Student: The target is acetyl-CoA carboxylase from Lactobacillaceae, possibly just one domain: MKNDADTIIERIEPLFKRVPRTMYHIQCVNNKYDQVYNFFFITQPQHKRPHSIPLHSVHTYDLGYLETVIKAIKQRTQLSIEFTGFMGQRWPVAQKEIQFKKRWDED

The starting nanobody, numbered sequentially like the target, is: QVQLVESGGGLVQAGGSLRLSCVVSGSVSNIYSMGWYRQAPGKQRELVAAIFDDGDTLYVDSVKGRFTISKDNAKKTVYLQMNSLKPEDTADYFCNLLYYDGTTRFVWGQGTQVTVSS

In silico complex, binder last:
Amino acid sequence: MKNDADTIIERIEPLFKRVPRTMYHIQCVNNKYDQVYNFFFITQPQHKRPHSIPLHSVHTYDLGYLETVIKAIKQRTQLSIEFTGFMGQRWPVAQKEIQFKKRWDED
Amino acid sequence: QVQLVESGGGLVQAGGSLRLSCVVSGSVSNIYSMGWYRQAPGKQRELVAAIFDDGDTLYVDSVKGRFTISKDNAKKTVYLQMNSLKPEDTADYFCNLLYYDGTTRFVWGQGTQVTVSS
């Protein structure tokens, strides 16, 4: 409740129902226009469209700070995190290119 | 420029019912979903229910069977029918809209207070 990672994890808990044949993941979107990182919970039952549920906005628009949020989330969930809008960017501490998916519609 | 206006909150006795409404004003295309969240004093804002553009719905367990989300696309309005209200449902209720406008965005309404007395 006091920080961004706690807020995200707490909001995921009631949503992550572990329904069979359903894929779940977290999406982090770099909204460069509003200078905010938006987090979504993505659910996709087999043969259906993915549904996106807003979780939280990280208003500290700093990639080093975001890296700390991501590390804290990864320590507390096995859900994968999809990054959108980070093309060409690297994690400042890990010094690794941020895995990204093109603005979707290419798969 | 997109705004959400909630209405329908108020004071109600336990076991009673309320219907919340949320109207989208402004020019919006590519709506992905609308939903209701709530925030009780000293607690984080939490999802209550969502309705997606394909008509599917989602409810958190604490309201399932008691609350019903619905929409009227012509009026750009989402509703939350709240039945069998309990004191623990007391909260500020916020409408949420998820849409695409060059990026995926979501917006909040100002909230409408629901108070359930025992």
């Amino acid at each position: 409740m006091k920080n961004d990672a706690d807020t995200i994890i707490e909001r995921i808990e009631p949503l992550f129902k572990r329904v069979p044949r359903t894929m779940y993941h977290i999406q982090c979107v770099n909204n460069k226009y509003d200078q905010v990182y938006n987090f979504f919970f993505i659910t996709q039952p087999q043969h259906k469209r993915p549904h996106s549920i807003p979780l939280h906005s990280v208003h500290t628009y700093d990639l080093g700070y975001l890296e700390t949020v991501i590390k804290a989330i990864k320590q507390r969930t096995q859900l994968s995190i999809e990054f959108t809008g980070f093309m060409g960017q690297r994690w400042p501490v890990a010094q690794k290119e941020i895995q990204f998916k093109k603005r979707w519609d290419e798969d | 420029q997109v705004q959400l206006v909630e209405s329908g909150g108020g004071l109600v006795q336990a076991g009673g019912s309320l219907r919340l409404s949320c109207v989208v004003s402004g020019s919006v295309s590519n709506i992905y979903s609308m939903g209701w969240y709530r925030q009780a004093p000293g607690k984080q804002r939490e999802l209550v229910a969502a309705i997606f553009d394909d008509g599917d719905t989602l409810y958190v367990d604490s309201v399932k069977g008691r609350f019903t989300i619905s929409k009227d696309n012509a009026k750009k309005t989402v509703y939350l029918q709240m039945n069998s209200l309990k004191p623990e449902d007391t909260a500020d209720y916020f409408c949420n809209l998820l849409y695409y406008d060059g990026t995926t965005r979501f917006v909040w309404g100002q909230g409408t207070q629901v108070t359930v007395s025992s």

Tutor: All structures and outcomes here come from computation, not from experiment.

Student: The first trial is Y59L in CDR2 with L98R in CDR3. Y59 has no steady contact, while L98 sits against target F40, S52 and P54. Should we expect improvement?

Tutor: No, expect a steep decline, with no reliable binding pose. Arginine may be too long and charged for that largely nonpolar patch.

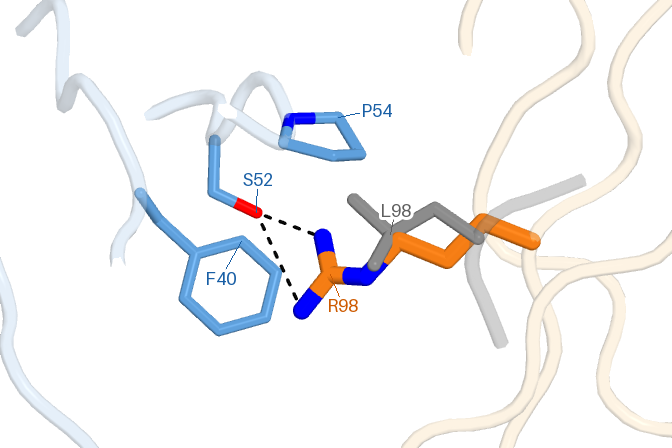
L98R beside target F40, S52 and P54, with the old side chain gray, the new orange and the target blue. Here and below, any dashes link polar atoms that lie close in one sampled model; the text counts only contacts that most of the models share.

Student: Any benefit from D54Y, N96V and F106L? D54 hydrogen-bonds to target H51, N96 grazes P54, and F106 rests on N38, F40 and P54.

Tutor: None. They're a large predicted liability. The complex cannot be modelled confidently, so the cause is unclear.

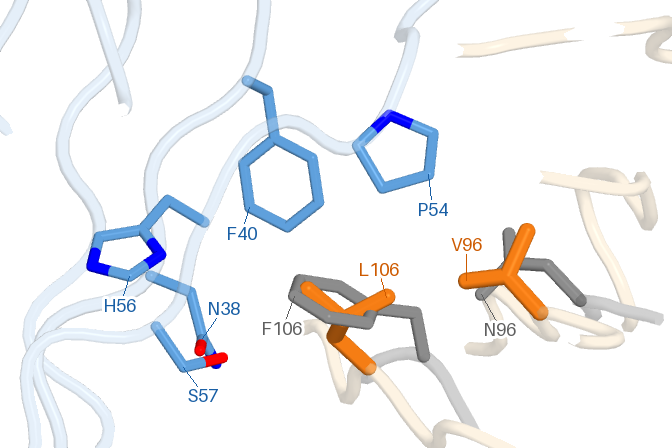
F106L and N96V near target N38, F40 and P54.

Student: Evaluate Y32E in CDR1 with T103V in CDR3: better, worse or equivalent? Y32 has no regular partner, and T103 touches target Y33.

Tutor: A better binder, as predicted, and the new running best. E32 forms a salt bridge with target R103, and V103 covers N31 as well as Y33. Charge pairing, nonpolar packing or both may help.

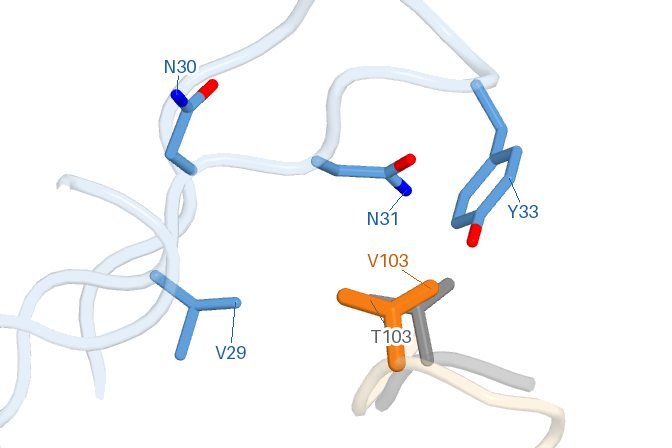
T103V beside target N31 and Y33.

Student: If we introduce D53N and D56L in CDR2, should it improve? These aspartates pair with target R49 and K48 respectively, and D56 also touches H51.

Tutor: No, expect a large decline. L56 still meets H51, but both salt bridges vanish. This basic loop probably needs an acidic partner.

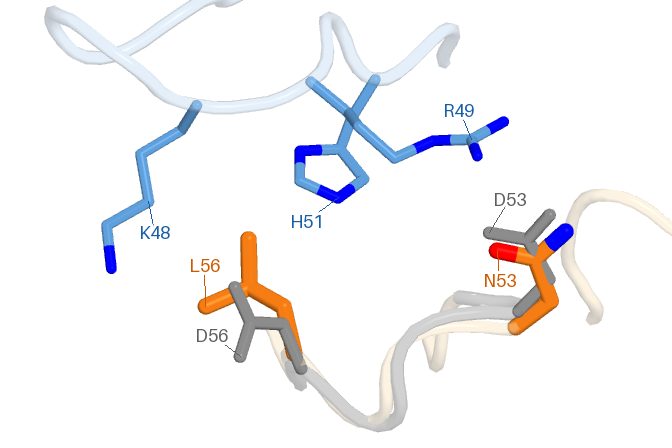
D53N and D56L near target K48, R49 and H51.

Student: Any benefit from L58Y and T104M? L58 lies against target I53, and T104 against F40.

Tutor: No predicted benefit or harm, so the running best stands. Y58 shifts to target L15 and K17, while M104 stays on F40, apparently exchanging contacts for comparable ones.

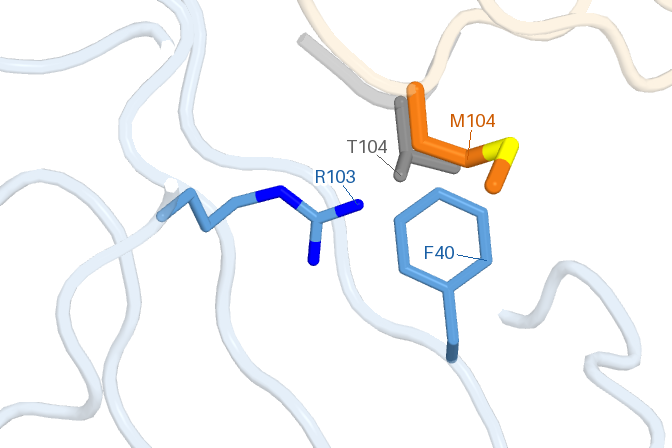
T104M beside target F40.

Student: Evaluate Y100S with T104N. Y100 leans on target R103, and T104 on F40.

Tutor: Equivalent in prediction, so neither is kept. S100 loses its contact, while N104 still meets F40. Position 104 seems tolerant.

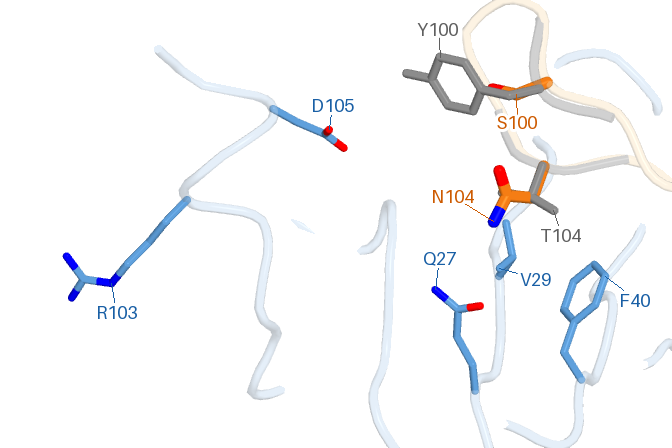
T104N and Y100S near target F40 and R103.

Student: Should we expect improvement from E32W and F106Y? E32 pairs with target R103, and F106 touches N38, F40, P54 and H56.

Tutor: No, expect a sharp decline, with no dependable pose. Tryptophan cannot form the salt bridge, though the tyrosine may also contribute.

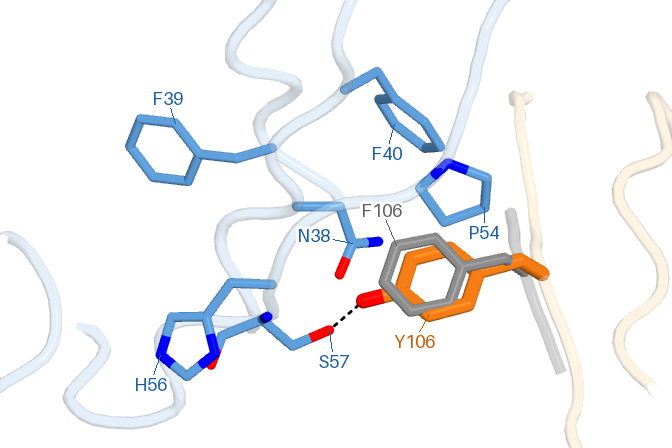
F106Y near target N38, F40, P54 and H56.

Student: Any benefit from L58K, V103N and T104N? The old residues touch target I53, N31 with Y33, and F40, respectively.

Tutor: None. They're a predicted liability. K58 and N104 keep their partners, but N103 loses Y33, and the binder's framework loses hydrogen bonds to target T7 and R11. Either loss could matter.

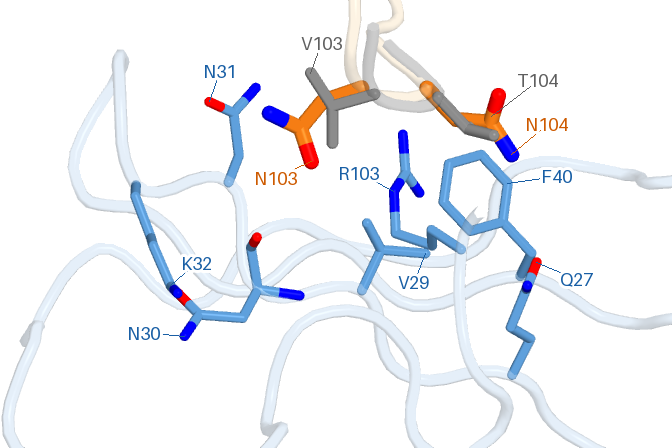
V103N and T104N near target N31 and F40.

Student: Evaluate F52W, L98V and Y100R. F52, in CDR2, lies on target H51 and I53, L98 on F40, S52 and P54, and Y100 on R103.

Tutor: A better predicted binder, and all three enter the running best. W52 keeps its packing and adds a hydrogen bond to the target's S52 backbone, something phenylalanine cannot donate. V98 retains F40 and P54. R100 pairs with target D105, despite nearby R103. The credit cannot be divided.

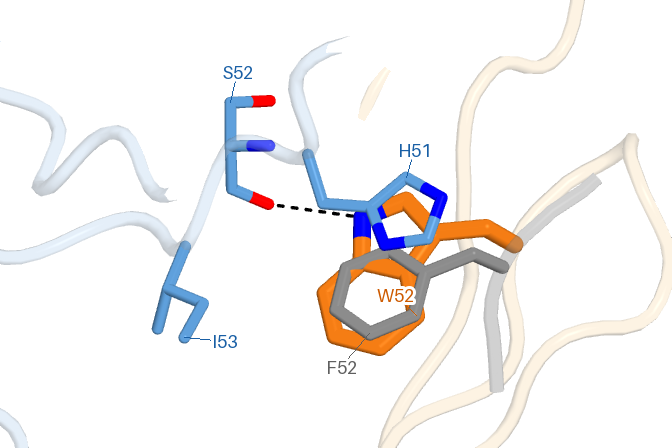
F52W beside target H51, S52 and I53.

Student: If we introduce W52L and R105H, should it improve? W52 holds target H51, S52 and I53, and R105 pairs with D34.

Tutor: No, expect a large decline, and no trustworthy pose. Leucine lacks the ring and its hydrogen-bond donor, and histidine is shorter and mostly neutral, so both sites plausibly suffer.

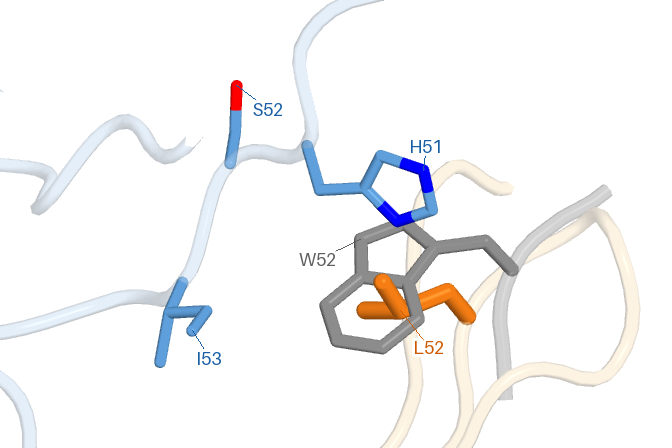
W52L beside target H51, S52 and I53.

Student: Any benefit from D54S, L58F and F106N? D54 touches target R49 and hydrogen-bonds to H51, L58 now only brushes I53, and F106 spans N38, F40, P54, H56 and S57.

Tutor: None. They're a severe predicted liability. F58 reaches target L15, but S54 and N106 hardly meet the target. Loosening two sites together may explain it.

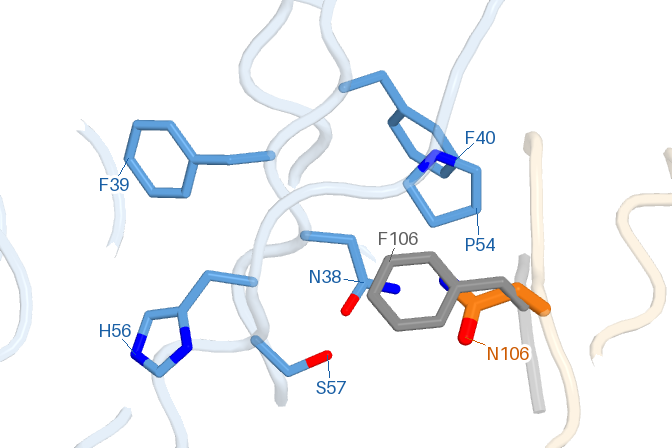
F106N near target N38, F40 and P54.

Student: Evaluate L58K and V103N, now leaving T104 alone. L58 skims target I53, and V103 sits on N31 and Y33.

Tutor: A worse binder, by prediction. K58 meets I53, while N103 trades its partners for target V29 and a hydrogen bond to the N30 backbone. Losing Y33 again suggests valine fits better, but lysine accompanies both declines.

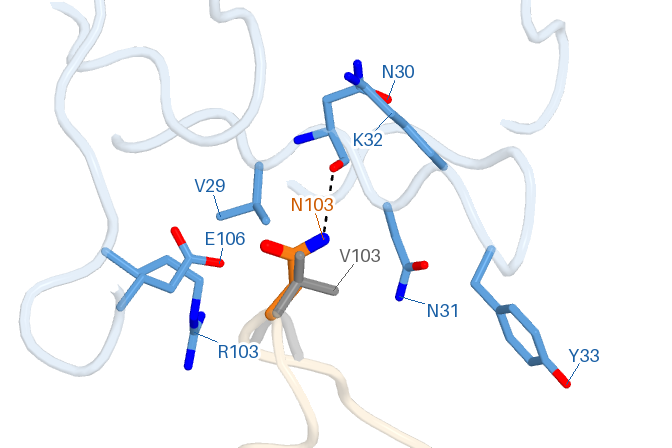
V103N among target V29, N30, N31 and Y33.

Student: Should W52F with F106Y improve things? W52 bonds to the target's S52 backbone, and F106 covers the patch around F40 and P54.

Tutor: No, expect a decline. Y106 gains hydrogen bonds to target H56 and S57, but F52 loses the one to S52, and binder V98 leaves F40. New hydrogen bonds apparently need not repay losses elsewhere.

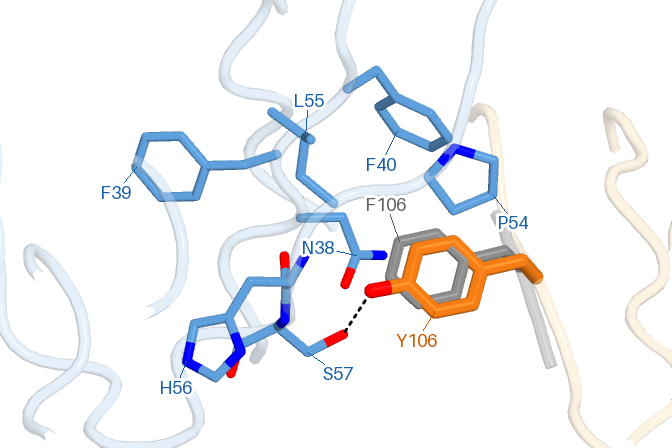
F106Y near target F40, H56 and S57.

Student: Any benefit from W52A and F106W, at those same two sites?

Tutor: None. They're a major predicted liability. W106 keeps most of phenylalanine's contacts, but A52 touches only target H51, and binder D54 and D56 lose their hold on that histidine. The large ring at 52 may brace CDR2.

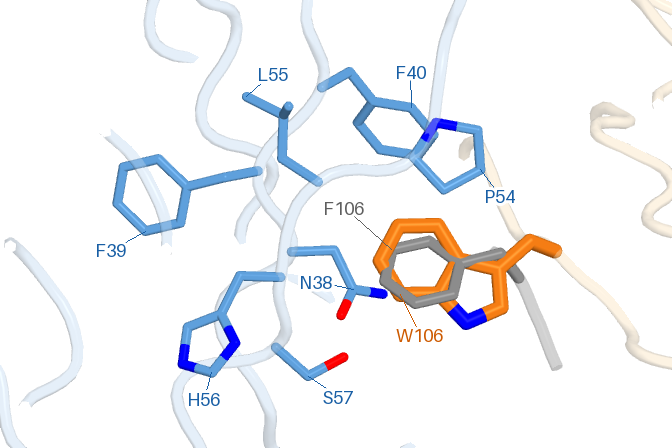
F106W near target N38, F40, P54 and H56.

Student: Evaluate W52Y, T104M and R105G. W52 engages target H51, S52 and I53, T104 touches F40, and R105 pairs with D34.

Tutor: A much worse predicted binder. Y52 keeps the backbone bond but loses I53, and glycine gives up the salt bridge. M104, tolerated earlier and still on F40, is the least likely cause.

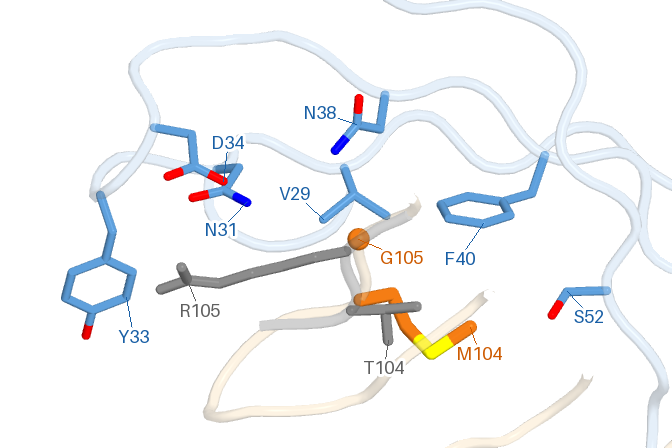
T104M and R105G near target D34 and F40.

Student: If we introduce D101R and F106T in CDR3, should it improve? D101 has no lasting contact, while F106 spans target N38, F40, P54, H56 and S57.

Tutor: Yes, improvement expected, and both join the running best. R101 only grazes target Y33, and T106 keeps just F40, so their own contacts don't explain it. Binder Y37 now packs against target P54 and R100 against R103, suggesting the interface settles differently.

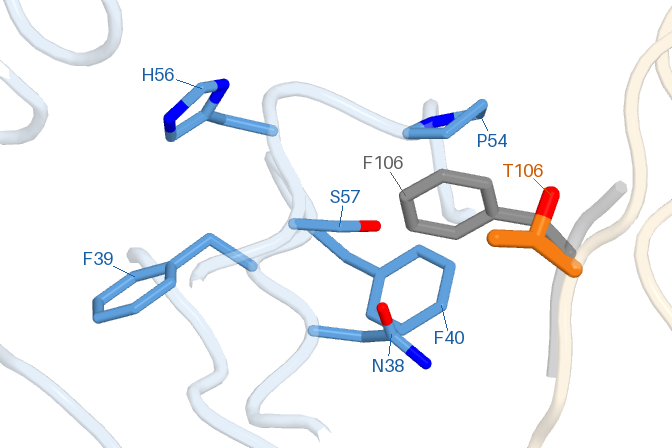
F106T near target F40 and P54.

Student: Any benefit from D53E and D56E? D53 now scarcely reaches target R49, while D56 pairs with K48 and touches H51.

Tutor: No benefit or harm is predicted, so the aspartates stay. E53 forms a salt bridge with R49, and E56 keeps both partners. Charge seems to matter more than length here.

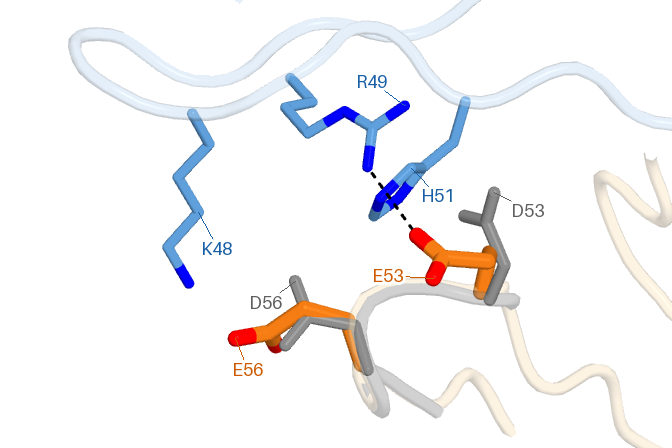
D53E and D56E near target K48, R49 and H51.

Student: Evaluate D54R with G102K. D54 hydrogen-bonds to target H51, and G102 lightly touches Y33 and the acidic D105 to D107 stretch.

Tutor: Predicted equivalent, so neither is kept. K102 packs against Y33 and pairs with D107, but R54 sits by the like-charged target R49, and binder D56 loses K48. Gains and losses may cancel.

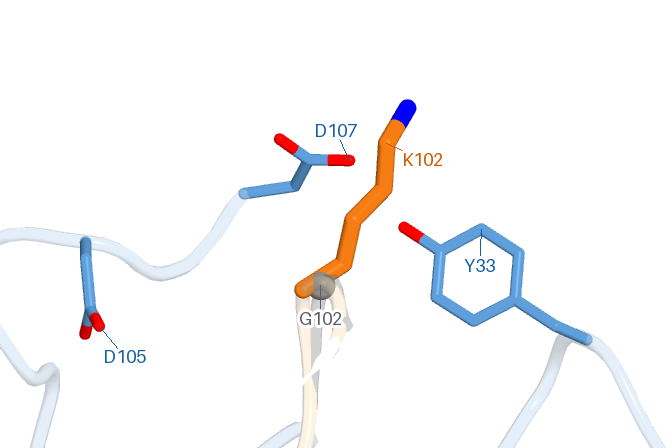
G102K near target Y33, D105 and D107.

Student: Which design is best overall?

Tutor: The one carrying Y32E, F52W, L98V, Y100R, D101R, T103V and F106T, predicted to be far better than the start: QVQLVESGGGLVQAGGSLRLSCVVSGSVSNIESMGWYRQAPGKQRELVAAIWDDGDTLYVDSVKGRFTISKDNAKKTVYLQMNSLKPEDTADYFCNLVYRRGVTRTVWGQGTQVTVSS

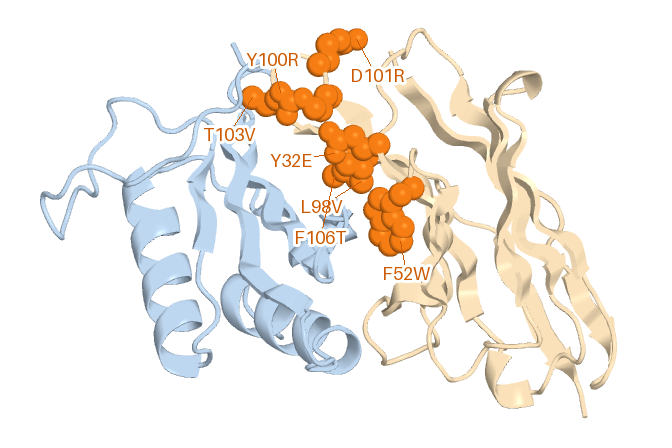
The final complex, target pale blue and binder pale orange, with changed side chains as orange spheres.

Student: What does this target want from a binder?

Tutor: The predictions favor tryptophan at binder position 52, covering target H51 and I53 and bonding to the S52 backbone. They favor compact residues around target F40 and P54, namely V98, T104 and T106, supported by framework Y37 and W108, and valine at 103 against target Y33.

They also favor complementary charges: acids at binder 53 and 56 by target R49 and K48, E32 for target R103, and arginines at 100 and 105 for target D105 and D34. In the framework, Q44 bonds to target E10 and R11, and D61 pairs with K17.

They argue against neutralizing the acids at 53 and 56 together, replacing W52 or R105, putting arginine at 98, and combining K58 with N103. At 106, every replacement but threonine appears only in poorer designs. Since the changes all come in groups, each single-position preference remains an inference.